The binder covered a surface made of an exposed β-strand edge and the helices and loops beside it, on a GHKL domain-containing protein from Enterococcus. The binder itself was a 69-residue miniprotein. All structures and binding effects described here were computed, and none was measured.

Target: MVLIKSMNYSGLKDYSLEAIDDARHNPLKRIGDPAVRGLFYHFMEKANQSGVSYDIQVLNIINNIKADYIDVLRLLSIALNNAIEHCDKTRKEVPVSITINQTNERFYFKIENPADMSSTSLSKLMKRGSSMKKNGGLGLYNFSKITDKYLNANYGIKYLKRTKMFVLELAIYEKSISKIV

Starting binder: MEEYKVKELFRKILYDPENADKYLKELSKIVKGRFSAEEILELLEEVAGDEDFRIFLNPKTGFIQIKLN

Modelled complex:
């Protein structure tokens, strides 16, 4: 199991960062596709700039996800951006936790973030036009619309009121299917 | 009336989990291609009240799995 933890860079060491990255068995190297890896590098940069902590686990080698390439990029981008934008930053010690796995059965992605949902609900997050982000339309409504194209993809959501954690899950199964027209 | 039946099935799934598979099959037939994720979640939230739940779904195929946490 390979893990990345966020690092606080409040006293930058420009040459030591490169050396540390090489020595730490970067789990993102298990992701074969460079565009997908790039999404996670971009997420880490945005999280660091926003003061958001994170953990990233890549449990197996990731390749050959059974869905349209652009759709996969869009789904992951929406999920990653949602976690940063809705992260409860009053709880900086609680990380955004990412788990990625590929087995013979499926590709699996889970992201968890601290969130304050006292004035909203899961159904409202799925509503068309609920996004208040500058990018517009990249909210969970669009996430659901993309996954709905696939007979081999399911997604999950949960909010844990006790710990105030939002969870989003995506599963794309190995079986070859046609997209829903 | 379909919403009433959906909520009835949600109650059965959450509070009679040993028989959940049969309730989920019936629920799948009702919601498949006819309910949005927003509508499914809204009805589940009404039934679950203050209980935390996990839902895993595809509204187009009618796939739904639900569990209280």
């Amino acid at each position: 199991m390979v893990l990345i933890k966020s690092m606080n860079y409040s006293g930058l060491k420009d040459y030591s960062l490169e050396a540390i990255d090489d020595a730490r068995h970067n789990p993102l190297k298990r992701i074969g596709d460079p565009a997908v890896r790039g999404l996670f590098y971009h997420f880490m940069e945005k999280a660091n700039q926003s003061g958001v902590s994170y953990d990233i686990q890549v449990l197996n080698i990731i390749n050959n996800i059974k869905a349209d390439y652009i759709d996969v990029l869009r789904l992951l981008s929406i999920a990653l951006n949602n976690a940063i934008e809705h992260c409860d930053k009053t709880r900086k010690e609680v990380p955004v936790s990412i788990t990625i796995n590929q087995t013979n059965e499926r590709f699996y992605f889970k992201i968890e973030n601290p969130a304050d949902m006292s004035s909203t609900s899961l159904s409202k997050l799925m509503k068309r036009g609920s996004s208040m982000k500058k990018n517009g339309g990249l909210g969970l409504y669009n996430f659901s619309k993309i996954t709905d194209k696939y007979l081999n993809a399911n997604y999950g959501i949960k909010y844990l009121k006790r710990t105030k954690m939002f969870v989003l899950e995506l599963a794309i199964y190995e079986k070859s299917i046609s997209k829903i027209v | 009336m379909e919403e009433y039946k959906v909520k009835e099935l949600f109650r059965k799934i959450l509070y009679d989990p040993e028989n959940a598979d049969k309730y989920l099959k019936e629920l799948s037939k009702i919601v498949k291609g006819r309910f949005s994720a927003e509508e499914i979640l809204e009805l589940l939230e009404e039934v679950a009240g203050d209980e935390d739940f996990r839902i895993f779904l595809n509204p187009k195929t009618g796939f739904i799995q639900i569990k209280l946490n």

The binder's first strand paired with the target's Tyr155 and Ile157, while its third helix lay against the target's Leu122, Ser123 and Met126. Throughout, residues numbered up to 69 belong to the binder and those above 100 to the target. Each trial altered the best design so far, called the parent.

## Trial 1: Glu45→His

Glu45, on the third helix, hydrogen-bonded to Ser123 and to the backbone of Leu122 and Ser123. Histidine was predicted to bind far worse, and the variant could not be placed reliably. A carboxylate suits the exposed backbone NH groups at the start of a helix, and a mostly neutral ring probably could not replace it.

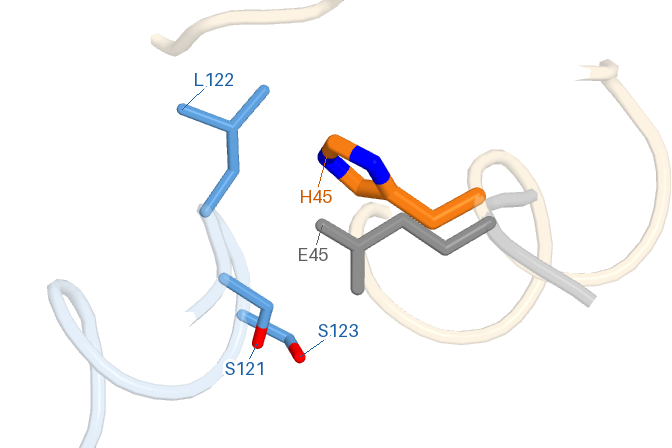
Glu45→His is overlaid on the parent's pose near Leu122 and Ser123, with the old side chain gray, the new one orange and target residues blue. Only one of the repeated predictions is pictured each time, with dashes for its possible hydrogen bonds; the discussion ignores those that don't recur across predictions.

## Trial 2: Leu57→Met

Leu57, on the first strand, paired its backbone with Tyr155 and rested against that residue. Methionine was expected to enhance affinity, and this design became the parent. Both interactions persisted, although the binder's Phe56 lost touch with Glu169. The flexible chain may have fitted the tyrosine better, but the contacts did not explain the gain.

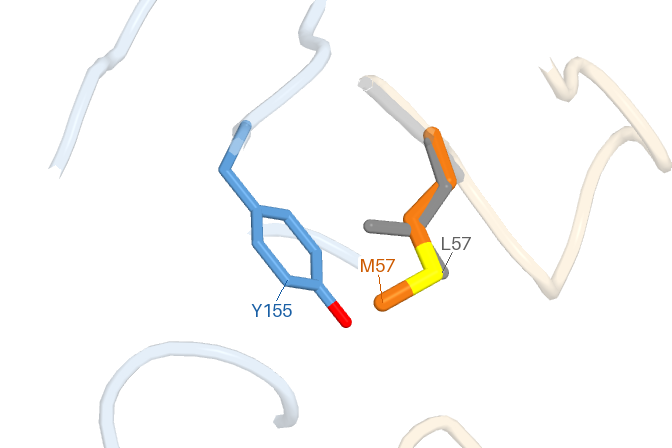
Leu57→Met is shown beside the target's Tyr155.

## Trial 3: Leu41→Lys + Arg54→Lys + Phe56→Leu

Leu41, on the helix, touched Leu122, Ser123, Met126 and Ile157. On the strand, Arg54 met Lys158 and formed a salt bridge with Glu169, while Phe56 covered Asn154 through Gly156 and Ala171. By the model, the variant was much less likely to bind. No dependable complex emerged. A charge in a greasy patch or the loss of an aromatic ring could be responsible, but the effects were inseparable.

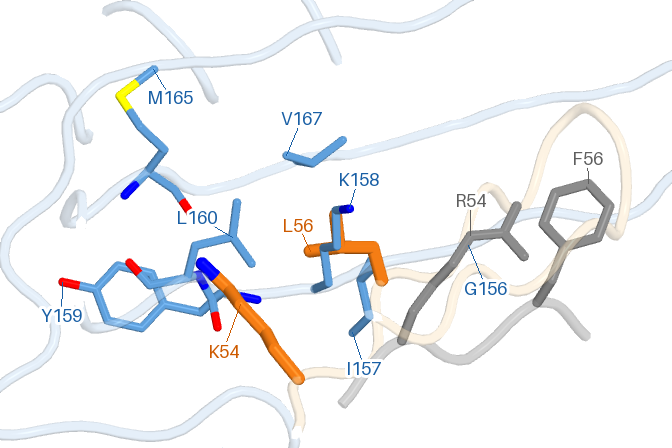
Phe56→Leu and Arg54→Lys are overlaid on the parent's pose near the target's Gly156 through Leu160.

## Trial 4: Lys60→Arg

Lys60, in the loop after the first strand, only grazed Asp148. Arginine left predicted binding about the same, so the parent stayed. It lay against Asp148 and hydrogen-bonded to the backbone of Asp148 and Lys149. Such peripheral bonds may do little more than replace bonds to water.

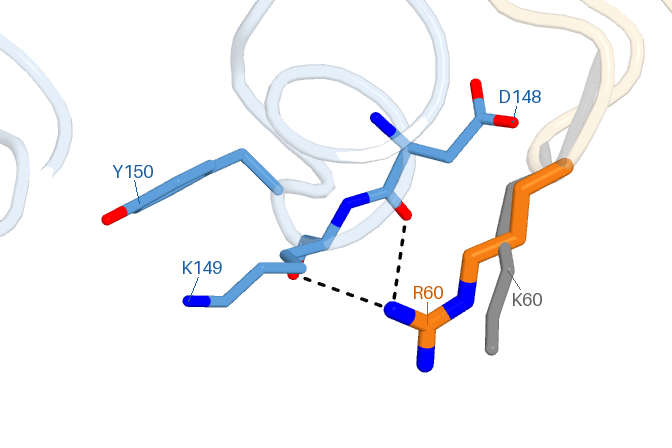
Lys60→Arg is shown with the target's Asp148, Lys149 and Tyr150.

## Trial 5: Phe53→Tyr

Phe53, on the first strand, leaned on Leu122. Tyrosine was predicted to weaken binding sharply. The ring still met Leu122, and Ile55 gained contact with Ile157, but Glu38 lost Ser123 and Asp52 lost Leu160. Perhaps the added hydroxyl fitted poorly in nonpolar surroundings and shifted the binder.

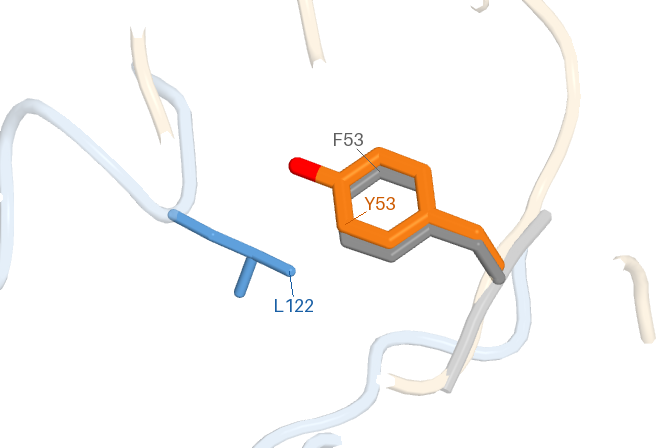
Phe53→Tyr is shown next to the target's Leu122.

## Trial 6: Phe56→Trp

Phe56 lay across Asn154, Tyr155, Gly156 and Ala171. With tryptophan, the design was predicted to bind better, and it became the parent. The larger ring kept those partners and reached Tyr108, Glu169 and Leu170, though the binder's Leu41 slipped away from Ile157. Because glycine has no side chain, Gly156 probably left room for a broad ring to settle onto the sheet.

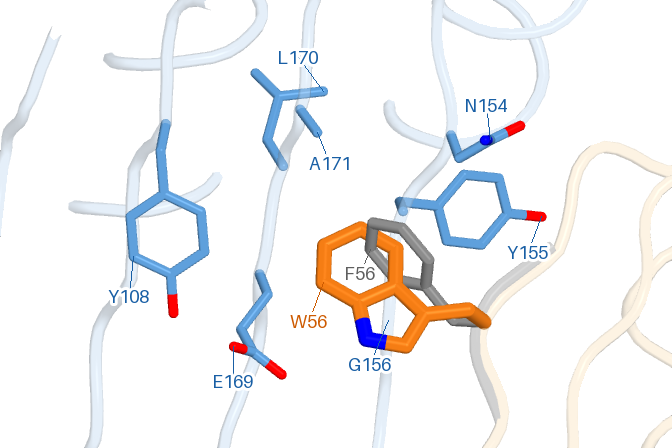
Phe56→Trp is shown among target residues including Tyr108, Gly156, Glu169 and Ala171.

## Trial 7: Phe63→Tyr

Phe63, on the second strand, touched Asn154. Expected affinity hardly moved with tyrosine, and the parent was retained. The new ring touched Ile177 as well as Asn154, but its hydroxyl made no hydrogen bond to the target, which may be why it added nothing.

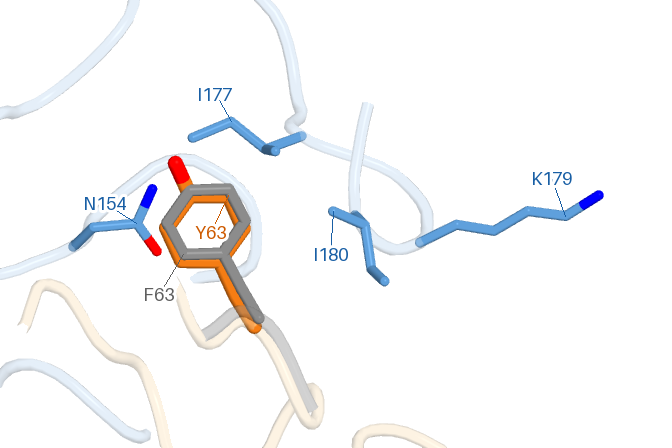
Phe63→Tyr is shown near the target's Asn154 and Ile177.

## Trial 8: Phe35→Ile + Arg54→Glu + Thr61→Gln

Phe35, in a loop, had no lasting target contact. Arg54 now touched only Lys158, and Thr61, in the loop between the strands, touched Leu151. Together the substitutions were predicted to strengthen binding, and all were carried forward.

Ile35 remained off the interface. Glu54 formed a salt bridge with Lys158, despite sitting near the like-charged Glu169. Gln61 hydrogen-bonded to the Asp148 backbone and lay against Tyr150 and Leu151, while the binder's Asn58 gained a bond to the Thr147 backbone. Either the charge pairing or the longer reach of glutamine could have helped, but neither was tested alone.

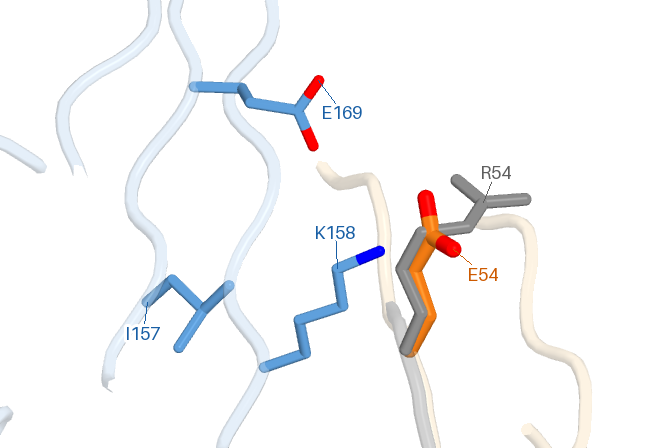
Arg54→Glu is shown with the target's Ile157, Lys158 and Glu169.

## Trial 9: Ala37→Glu + Trp56→Leu + Gln61→Asn

Ala37, on the helix, touched Met126. Trp56 spread over the sheet around Gly156, and Gln61 reached Asp148, Tyr150 and Leu151. This combination was expected to reduce affinity greatly, and its position on the target was uncertain. Losing the broad ring was a plausible cause, though a charge beside Met126 or a shorter amide at 61 could also have mattered.

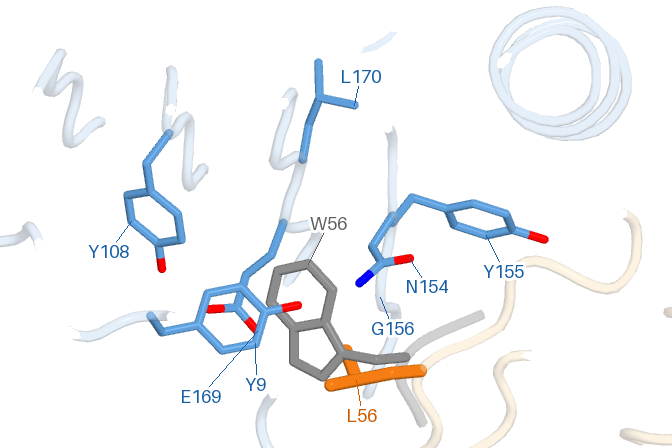
Trp56→Leu is shown with target residues including Tyr108, Tyr155 and Gly156.

## Trial 10: Ile55→Val

Ile55, on the first strand, touched Ile157 and paired with its backbone. Valine was about as likely to bind, by the model, and was not adopted. The backbone pairing survived while the side-chain contact disappeared, suggesting that a smaller nonpolar, strand-favoring residue was enough.

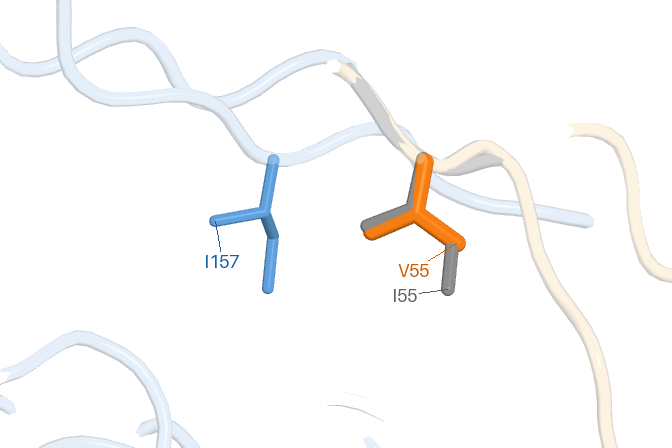
Ile55→Val is shown opposite the target's Ile157.

## Trial 11: Phe63→Tyr

This substitution came up again in the newer parent, where Phe63 already touched both Asn154 and Ile177. Once more, predicted binding was essentially unchanged, and phenylalanine stayed. Tyrosine kept the same partners, so the hydroxyl appeared dispensable in either background.

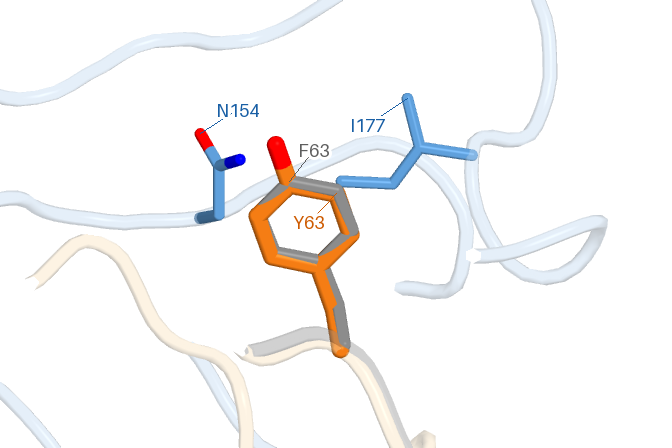
Phe63→Tyr is shown with the target's Asn154 and Ile177.

## Trial 12: Leu41→Tyr + Glu45→Val + Asp52→Trp

Leu41 sat against Leu122, Ser123 and Met126, beside the hydrogen bonds of Glu45. Asp52, in a loop, touched Leu160 and Lys161 and bonded to the latter's backbone. The variant was predicted to bind far worse, with no trustworthy placement. Valine could not supply the glutamate's bonds, which fitted the histidine result, but either new aromatic ring might also have crowded the interface.

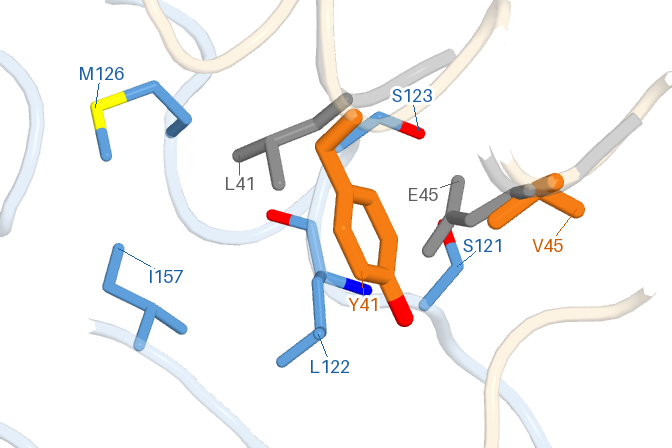
Leu41→Tyr and Glu45→Val are overlaid on the parent's pose near the target's Leu122, Ser123 and Met126.

## Trial 13: Lys60→Glu

Lys60 rested against Asp148. Reversing its charge made little difference to expected affinity, and the parent stood. Glutamate kept the contact despite bringing like charges together. With lysine, arginine and glutamate all comparable, this position was probably exposed enough for water to screen its charge.

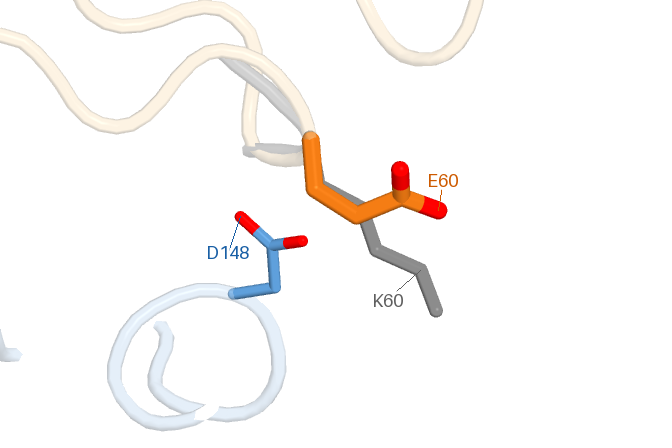
Lys60→Glu is shown beside the target's Asp148.

## Trial 14: Leu41→Lys + Glu45→Gln + Glu54→Ile

Leu41 and Glu45 met the target helix around Leu122 and Ser123, while Glu54 paired with Lys158. The model made this variant much less likely to bind and gave it no reliable orientation. The substitutions put a charge in a nonpolar patch, neutralized the group at the helix start and ruled out the salt bridge. Any of these could have contributed.

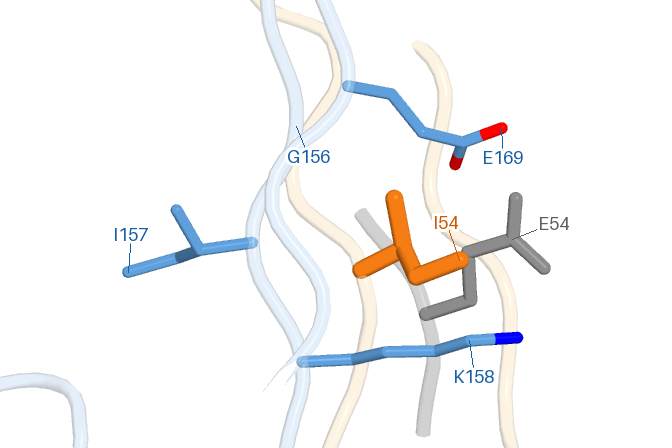
Glu54→Ile is shown near the target's Ile157, Lys158 and Glu169.

## Trial 15: Ile55→Lys

Ile55 met Ile157 through both its backbone and its side chain. A large loss of affinity was predicted for lysine, and no convincing complex was found. Since valine had been tolerated, the likely trouble was a long, charged side chain in a hydrophobic spot, perhaps disturbing the strand pairing too.

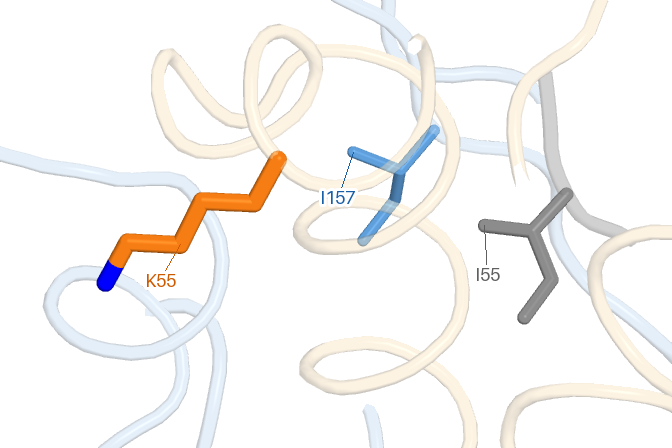
Ile55→Lys is overlaid on the parent's pose next to the target's Ile157.

## Trial 16: Glu38→Lys

Glu38, on the helix, touched Ser123, Met126 and Lys127. Lysine was predicted to bind about equally well and was not kept. It had the same partners, and the binder's Glu42 gained contact with Ser123. Glu38 had formed no salt bridge with Lys127, so side-chain reach may have mattered more than charge.

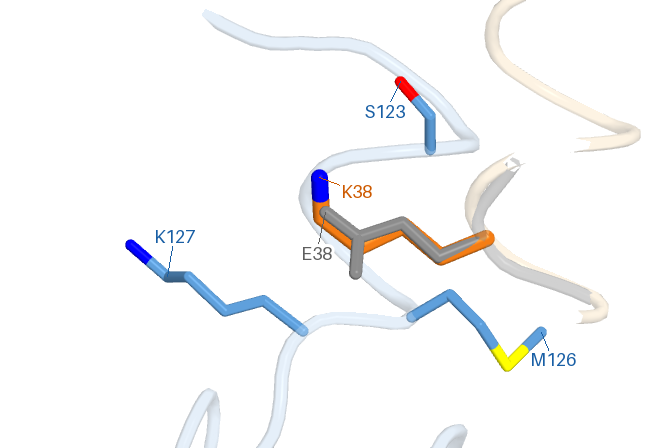
Glu38→Lys is shown with the target's Ser123, Met126 and Lys127.

## Trial 17: Phe63→Gln

Phe63 lay against Asn154 and Ile177. Predicted binding held roughly level with glutamine, leaving the parent in place. Gln63 kept Ile177, lost Asn154 and hydrogen-bonded to the Leu151 backbone. Elsewhere, Glu45 settled against Leu122 and the Gly49 backbone bonded to Lys161. These polar contacts may have offset the missing ring.

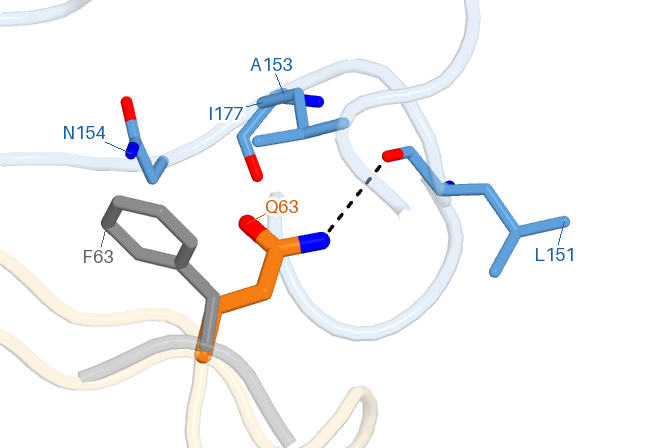
Phe63→Gln is shown with the target's Leu151, Asn154 and Ile177.

## The design and its target

The best design came from trial 8 and carried Phe35→Ile + Arg54→Glu + Phe56→Trp + Leu57→Met + Thr61→Gln. It was predicted to bind far better than the starting binder, with a confidently modelled interface.

Final binder: MEEYKVKELFRKILYDPENADKYLKELSKIVKGRISAEEILELLEEVAGDEDFEIWMNPKQGFIQIKLN

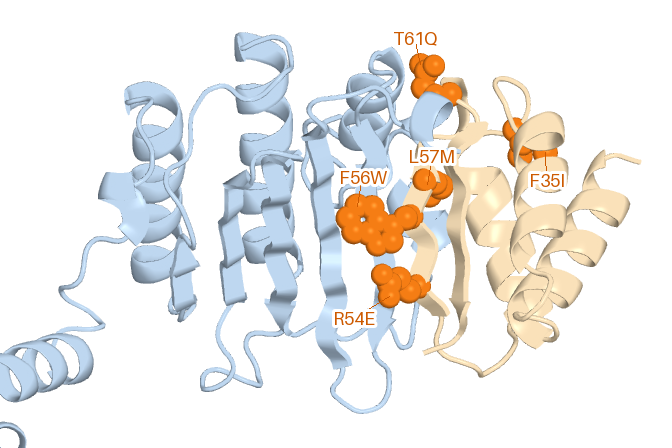
The final complex is shown with the target pale blue, the binder pale orange and the side chains that differ from the start as orange spheres.

The predictions favored a binder strand paired with the target's Tyr155 and Ile157. Along it, they favored phenylalanine at 53 against Leu122, isoleucine or valine at 55, tryptophan at 56 over Gly156, and methionine at 57 against Tyr155. On the helix, they favored glutamate at 45, bonded to Leu122 and Ser123. Leucine at 41 also looked worth keeping, although it was only ever replaced alongside other residues. Glutamate at 54 and glutamine at 61 had support only as part of a group, while positions 38, 60 and 63 accepted varied chemistry without a predicted gain.

The clearest things to avoid were histidine at 45, a hydroxyl on the ring at 53 and lysine at 55, each of which alone greatly weakened predicted binding. Lysine or tyrosine at 41 and leucine at 56 were suspect on the weaker evidence of combined substitutions.